# Nanobody changes against Marinobacter tRNA pseudouridine synthase C

Target sequence: MATHAMTLRIAVPMPQETLPLIYRDDHMVVVDKPANLLVHPSEIDRRETRSAMMILRDQLGQWVWPAHRLDRPTSGLLVFALDRDCARELAMAFQEHRVRKEYLAIVRGHPPLGGIIRHALTVKDDMGSRRNTDAEPQPALTLYHRLAHATADWAADKRYSTSRYALVRCRPATGRRHQLRRHLKHISHPIIGDSSYGKGPHNRAFAEAFGESRLYLHASDLWLNHPVTGAPIALSAPPPDAFLRVAGAFGWGESAMIRHGQAHVTKE

Starting nanobody (VHH): QVQLQESGGGLVQPGGSLRLSCAASGTIRDSDVLGWYRQAPGKERELVASIIRKNFTVYAESVEGRFTISRDNVKNTLYLQMNSLKPEDTAMYYCRDYDRDSWGQGTQVTVSS

Co-folded model of the target and the binder:
């Protein structure tokens, strides 16, 4: 029990947790969200006391507004506004698909070199709602390119002596809930580490080999117009260490995961 | 960082065998990603084989079934057994500890023809 028979002590400030900042100006901040962190406090998960919003608020000493969301297990670029007017404009830009997004994913199998996944997805409840609906699936579109592939000499699936994996870059053209995770499962190439849509034996093999369990999905690149000035902004988050260790083991060059010419990588 | 030193390279006829060794100056952790890479003249450096722990191995397609990677954590040594060598296996061979960001200086393998 860390909390406390300490009623007579001067409180020593705990070291403040911080998020890596990729971009900051007077109106907006973009962070590199770690895996397994909620974006926003939620009444759905009342036991979770950490969120990116709360960390960043304390880090900057002011209120912040998330402009969009990433799934809890997804890492990478997450945009915050520093005032309500910018929050509204950024939220509209995401809602109206005026923001281009790209992700890196590690998937089971060897998908085609490139492709288009046009597959409508069922509507899922937003946070704060407990109802499922049987509403018509909504159009969803994802483009992808296979950047690299490998065959590991390990028997994750009992039926096979080896296991196939690939690195893909994904561009969702729509923003449905869990879209990349569901689309990649739909083409039989689920993301490694996905507890909802993935393959358990392959997830366990990765966790055993690399010593880390996570969803291998990373919001790597973002293009948007500044909410005040209208100037185009292009941002990249570096590949997580977990991705780089897989790349090392599989012989994938690190340059395959980085768009060439992006200079704005801040690691600490 | 750990310093790595390769040995065991040399000149061999097609169909021959060589065993490369990579000695580390310190303890190799069981969880480290270790690998052998090679670079032929005019080509990019490429992975030949990797191993994590004693049982998670990856091989390049071009060497599958001919090469075997292994590690001895007591001796802090990484091995590459190369059988059925072909002229296209001619290259400088490097060992790497990815987690320590360490490379060896390389050992030349030449398959003569």
């Amino acid at each position: 029990m860390a909390t406390h028979a300490m009623t007579l002590r001067i409180a020593v400030p705990m070291p403040q947790e911080t998020l890596p900042l990729i971009y900051r100006d007077d109106h907006m901040v973009v962070v590199d969200k770690p895996a397994n962190l909620l974006v926003h406090p939620s009444e759905i998960d009342r036991r979770e006391t950490r969120s990116a919003m709360m960390i960043l608020r304390d880090q900057l000493g002011q209120w912040v507004w998330p402009a969009h969301r990433l799934d809890r297990p997804t890492s990478g670029l997450l945009v915050f506004a520093l005032d309500r007017d910018c929050a509204r404009e950024l939220a509209m830009a995401f809602q109206e698909h005026r923001v281009r997004k790209e992700y890196l994913a590690i998937v089971r199998g060897h998908p085609p070199l490139g492709g288009i996944i046009r597959h409508a997805l069922t509507v899922k409840d937003d946070m704060g709602s407990r109802r499922n609906t049987d509403a018509e699936p909504q159009p969803a579109l994802t483009l992808y390119h296979r950047l690299a592939h490998a065959t590991a000499d390990w028997a994750a699936d009992k039926r096979y002596s080896t296991s196939r994996y690939a690195l893909v870059r994904c561009r969702p053209a729509t923003g449905r809930r869990h879209q990349l995770r569901r689309h990649l499962k739909h083409i039989s190439h689920p993301i490694i580490g996905d507890s909802s849509y993935g393959k358990g034996p392959h997830n366990r093999a990765f966790a055993e080999a690399f010593g880390e369990s996570r969803l291998y999905l990373h919001a790597s690149d973002l293009w948007l117009n500044h909410p005040v000035t209208g100037a185009p902004i292009a941002l990249s988050a570096p590949p997580p260490d977990a991705f780089l260790r897989v790349a090392g083991a599989f012989g994938w060059g690190e340059s395959a995961m980085i768009r060439h010419g992006q200079a704005h990588v801040t690691k600490e | 960082q750990v310093q790595l030193q390769e040995s065991g390279g040399g000149l061999v006829q097609p169909g021959g065998s060589l065993r490369l060794s990579c000695a580390a100056s310190g303890t190799i952790r069981d969880s480290d990603v270790l690998g052998w890479y090679r670079q032929a003249p005019g080509k990019e450096r490429e992975l030949v084989a990797s191993i994590i722990r004693k049982n998670f191995t990856v091989y390049a397609e071009s060497v599958e079934g001919r090469f075997t990677i292994s590690r001895d954590n007591v001796k802090n040594t990484l091995y590459l057994q190369m059988n059925s060598l072909k002229p296209e296996d001619t290259a400088m061979y490097y060992c790497r500890d990815y987690d320590r960001d360490s490379w060896g200086q390389g050992t030349q393998v030449t398959v003569s023809s």

The site on this tRNA-modifying enzyme includes helical residues A205, E208–F210, L244, R245 and G248–F250, strand residue A152, and loop residues D153, W154 and G251. The nanobody meets it with all three CDRs and some framework. Numbering is sequential along each chain and follows no antibody scheme.

None of these binders has been made or tested; all structures and binding effects are computed. Each candidate is built on the baseline, the best design so far, and compared with it.

## 1. S31G and V58P

The binder's S31 (CDR1) makes a backbone hydrogen bond to target R245, and its V58 (CDR2) rests against target A152 and F250. With S31G and V58P, predicted binding deteriorates sharply.

No reliable bound arrangement emerges. Glycine may loosen CDR1, or proline may distort CDR2, but the effects cannot be separated. Both changes are dropped.

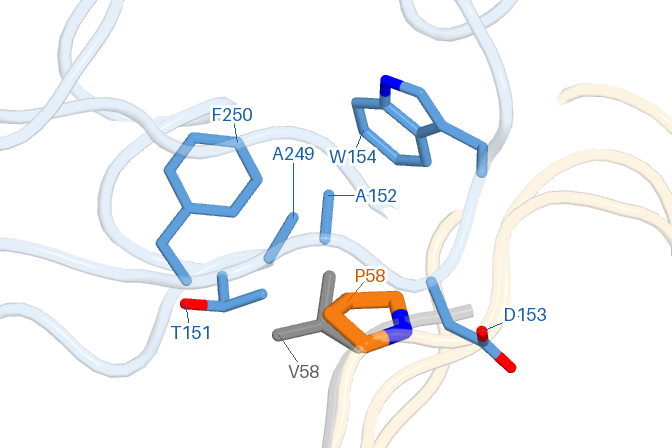
V58P overlaid on the baseline pose near target A152 and F250, with the old side chain gray, the new one orange and target residues blue. Each close-up shows one of several predicted models, with close polar atoms joined by dashes; only those that persist from model to model count as bonds in the text.

## 2. R53K

Binder R53 (CDR2) hydrogen-bonds to the backbone of target E208. The R53K variant is predicted to bind more strongly than the baseline.

Lysine keeps the same bond and the positive charge, so the contacts do not explain the gain. K53 enters the baseline.

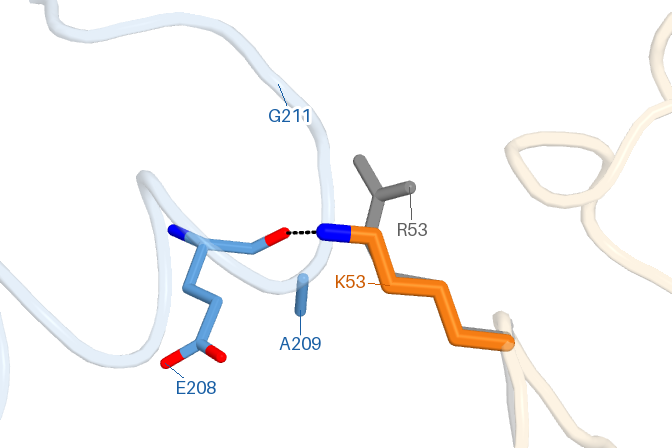
R53K beside target E208, A209 and G211.

## 3. T57N and Y98F

Binder T57 (CDR2) holds target D153 by backbone pairing and a further hydrogen bond. Binder Y98 (CDR3) bonds to the target's L244 backbone and lies against L244, R245 and G248. Where T57N and Y98F are made, predicted affinity falls steeply.

N57 retains only the backbone pairing, and F98, lacking the hydroxyl, touches only G248. Either loss could be responsible, and neither change is kept.

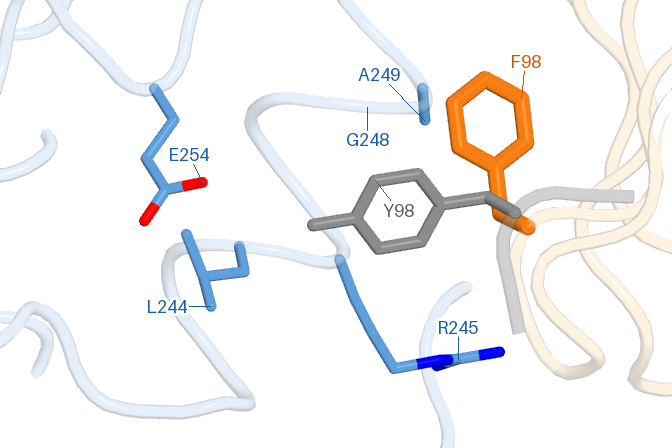
Y98F near target L244, R245 and G248.

## 4. D32E

Binder D32 (CDR1) only grazes target R245. The computed binding call for D32E is a large loss.

E32 merely brushes target A209 and R245. Binder I52 and K53 pick up contacts, but S31 loses its bond to R245, suggesting that the longer side chain unsettles CDR1. D32 stays.

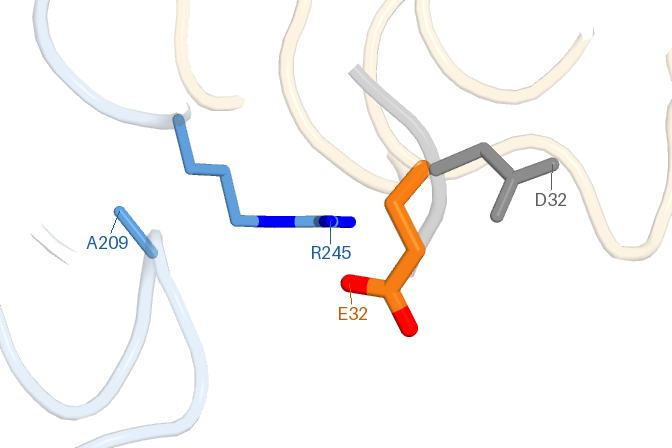
D32E near target A209 and R245.

## 5. V33I

Binder V33 (CDR1) sits against target A249. With V33I, predicted binding improves greatly over the baseline.

Isoleucine keeps A249 and also reaches target F210 and R245. Its extra carbon probably fills a gap between the helices while preserving valine's branched shape. I33 is carried forward.

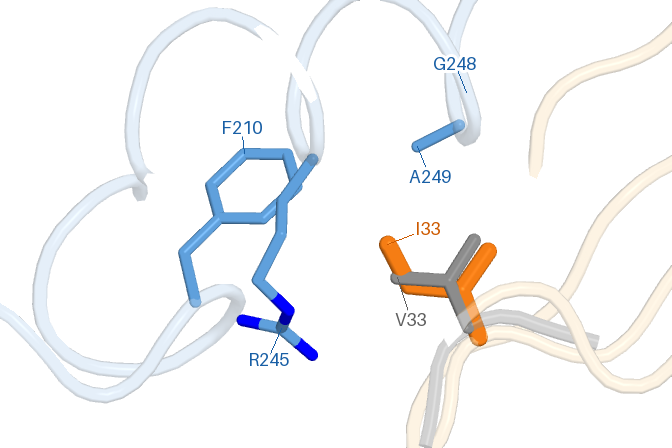
V33I among target F210, R245 and A249.

## 6. F56M

Binder F56 (CDR2) lies against target W154, E208 and A209. The F56M variant is expected to bind far more weakly than the baseline.

Methionine touches the same residues, so the contacts alone give no explanation. A flexible chain may cover this surface less well than a rigid aromatic ring. F56 stays.

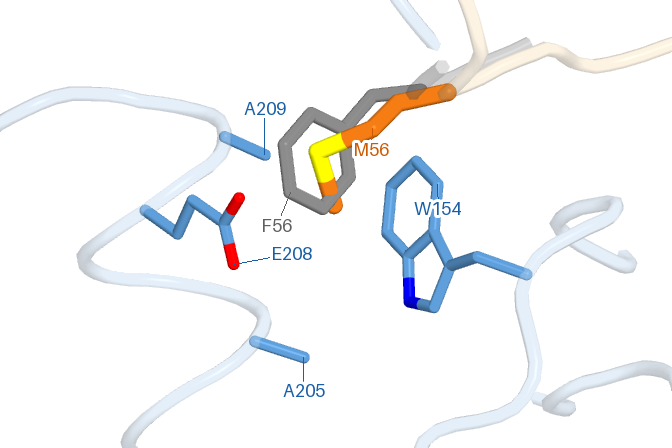
F56M beside target W154, E208 and A209.

## 7. S50Y

Binder S50 (CDR2) nestles against target A249 and hydrogen-bonds to its backbone. Where S50Y is made, predicted affinity drops sharply.

The complex cannot be modelled with confidence. Serine sits close to the target's main chain, probably leaving no room for a ring. The change is discarded.

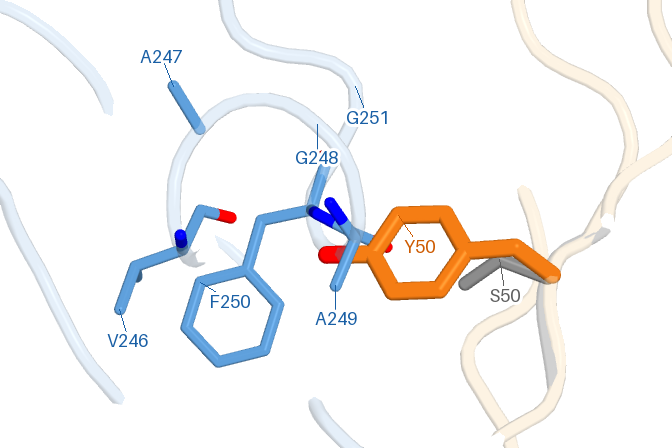
S50Y overlaid on the baseline pose near target G248, A249 and F250.

## 8. I52Y

Binder I52 (CDR2) makes nonpolar contact with target A209 and F210. The predicted binding call for I52Y is a heavy loss.

This candidate has no dependable placement on the target. Tyrosine is likely too long for the space that isoleucine fills. I52 stays.

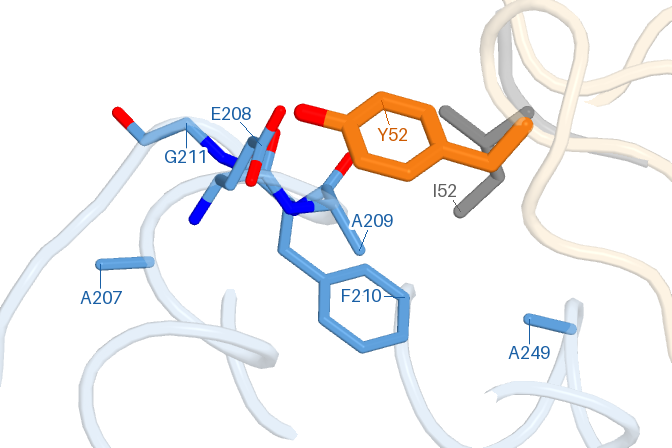
I52Y overlaid on the baseline pose near target A209 and F210.

## 9. S50F

Binder S50, which touches target A249 and bonds to its backbone, now becomes phenylalanine. With S50F, predicted binding deteriorates severely.

The bound arrangement is again uncertain. Rings with and without a hydroxyl fare alike, consistent with crowding and loss of serine's close hydrogen bond. The baseline stands.

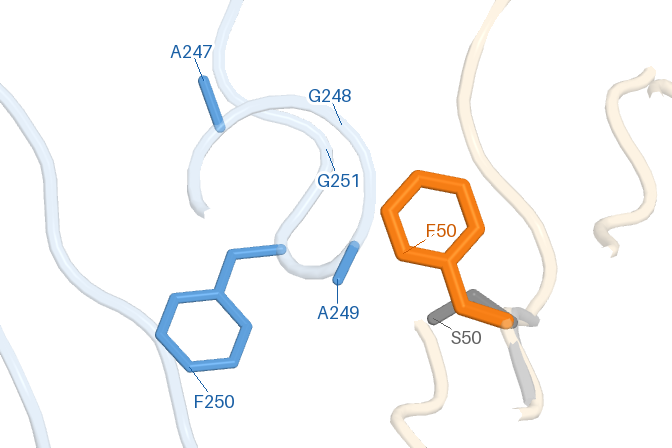
S50F overlaid on the baseline pose near target A249 and F250.

## 10. I52T and K53R

Binder I52 contacts target A209 and F210, while K53 bonds to the target's E208 backbone. The variant with I52T and K53R is predicted to bind much more weakly than the baseline.

The old contacts survive. Both new residues bond to the A209 backbone, R53 touches A209 and G211, and binder Y37 bonds to the G248 backbone, but S31 loses its bond to R245. Arginine already trailed lysine in candidate 2, and threonine may add a cost by placing a polar group against F210. Extra hydrogen bonds do not ensure a better design, and both changes are dropped.

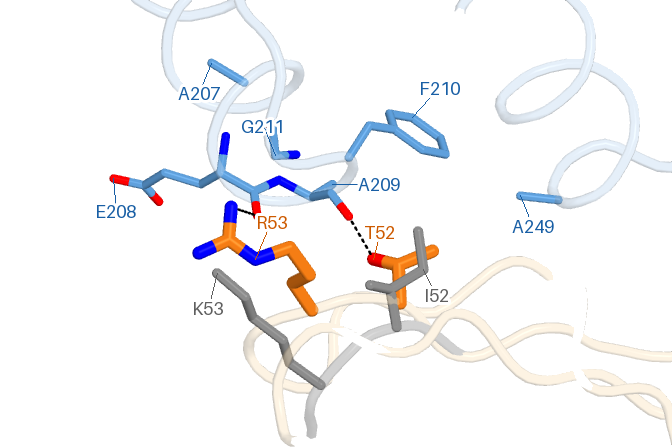
I52T and K53R beside target E208, A209, F210 and G211.

## 11. F56P

The ring of binder F56 spans target W154, E208 and A209. Where F56P is made, computed affinity plunges.

No trustworthy complex results. Proline removes the aromatic surface and constrains the backbone next to T57, which pairs with target D153; either could hurt. F56 is retained.

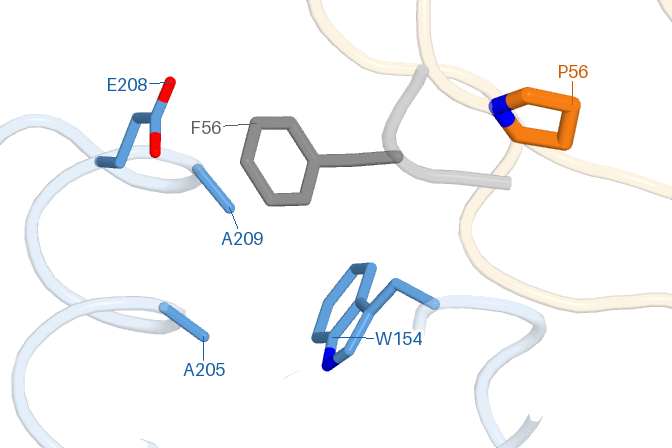
F56P overlaid on the baseline pose near target W154, E208 and A209.

## 12. T57K and Y59R

Binder T57 hydrogen-bonds to target D153 and pairs with its backbone, while Y59 (CDR2) leans on the same residue. The predicted binding call for T57K with Y59R is a gain.

K57 keeps only the backbone pairing, and R59 forms a salt bridge with D153. Added positive charge plausibly suits this acidic spot, though neither change is tried alone. Both join the baseline.

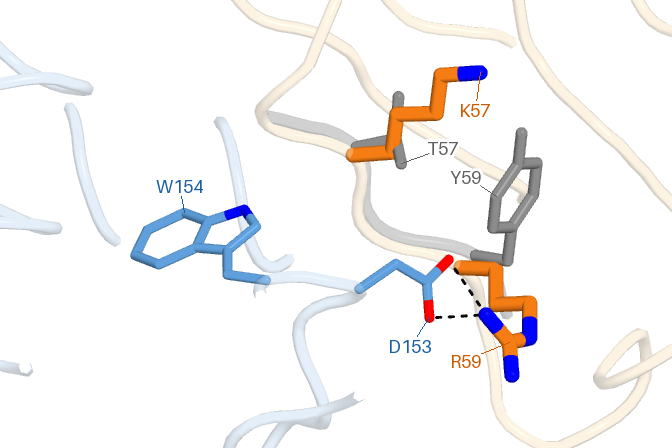
T57K and Y59R beside target D153 and W154.

## 13. D32I and R59Y

Binder D32 has no consistent target contact in this baseline, and R59 forms the salt bridge with target D153. With D32I and R59Y, predicted binding deteriorates.

I32 also stays clear of the target, and Y59 rests on D153 without pairing charges. Binder I52 gains target W154 and A249, but R245 loses both its bond to S31 and its salt bridge with binder D99. The S31 bond also vanished with D32E, hinting that D32 supports the loop's shape. Either change could account for the decline, and neither is kept.

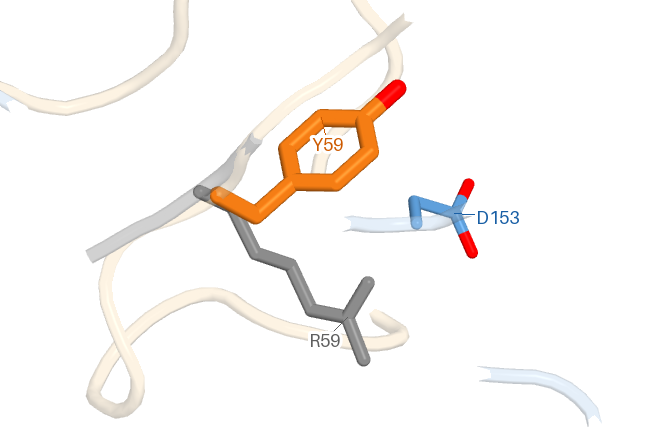
R59Y beside target D153.

## 14. S50D

Binder S50 donates a hydrogen bond to the backbone of target A249 and fits against that residue. The S50D variant is expected to bind far more weakly than the baseline.

Its position on the target is unresolved. Aspartate is fairly small, but it cannot normally donate that bond and would probably bury a charge. All three replacements remove serine's short hydroxyl side chain, which seems to be what this spot needs. S50 stays.

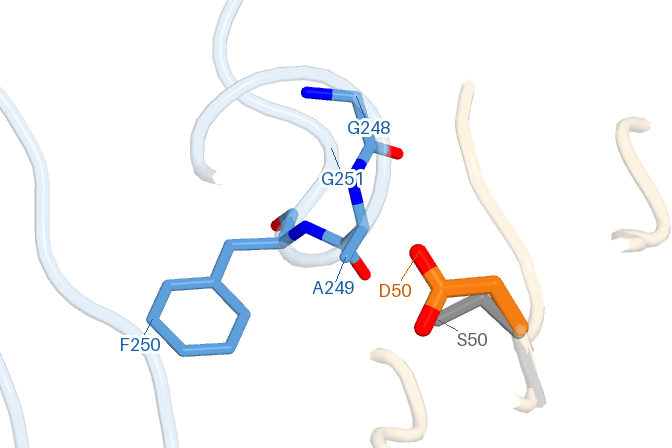
S50D overlaid on the baseline pose near target G248, A249 and F250.

## 15. F56W

Binder F56 covers target W154, E208 and A209. Where F56W is made, predicted affinity is roughly preserved.

Tryptophan keeps those contacts and extends to target A205 without evident benefit. Set beside methionine and proline, it suggests that an aromatic face matters more than added size. The baseline keeps F56.

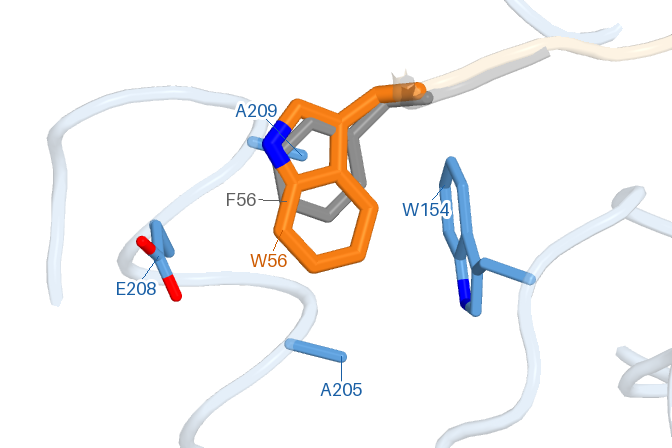
F56W among target W154, A205, E208 and A209.

## The final design

The best design is candidate 12, carrying V33I, R53K, T57K and Y59R. Its interface is modelled with confidence, and it is predicted to bind far better than the starting nanobody.

Final sequence: QVQLQESGGGLVQPGGSLRLSCAASGTIRDSDILGWYRQAPGKERELVASIIKKNFKVRAESVEGRFTISRDNVKNTLYLQMNSLKPEDTAMYYCRDYDRDSWGQGTQVTVSS

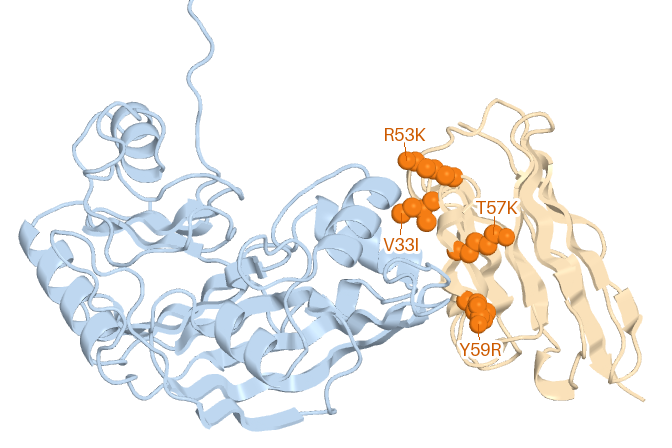
The final complex, with the target pale blue, the binder pale orange and side chains that differ from the start as orange spheres.

## What this target wants

The predictions favor a closely fitted nonpolar core over target A209, F210, A249 and F250. Binder position 33 does better with isoleucine than valine, and I52 outperforms every variant that replaces it. Position 50 favors a small hydrogen-bond donor, serine, against the A249 backbone. Position 56 favors phenylalanine or tryptophan beside target W154. Binder L47 and V58 cover F250, though neither is varied alone.

Around that core, the predictions favor lysine at binder position 53, near target E208, and the K57 and R59 pair at target D153. On the other side, binder S31 and D99 hold target R245, while Y98 bonds to the L244 backbone.

The changes to avoid are bulk or negative charge at 50, tyrosine at 52, and methionine or proline at 56. Replacing D32 also looks risky, despite how little it touches the target. S31G, V58P, I52T, T57N and Y98F appear only in losing pairs, so they call for caution without being individually ruled out.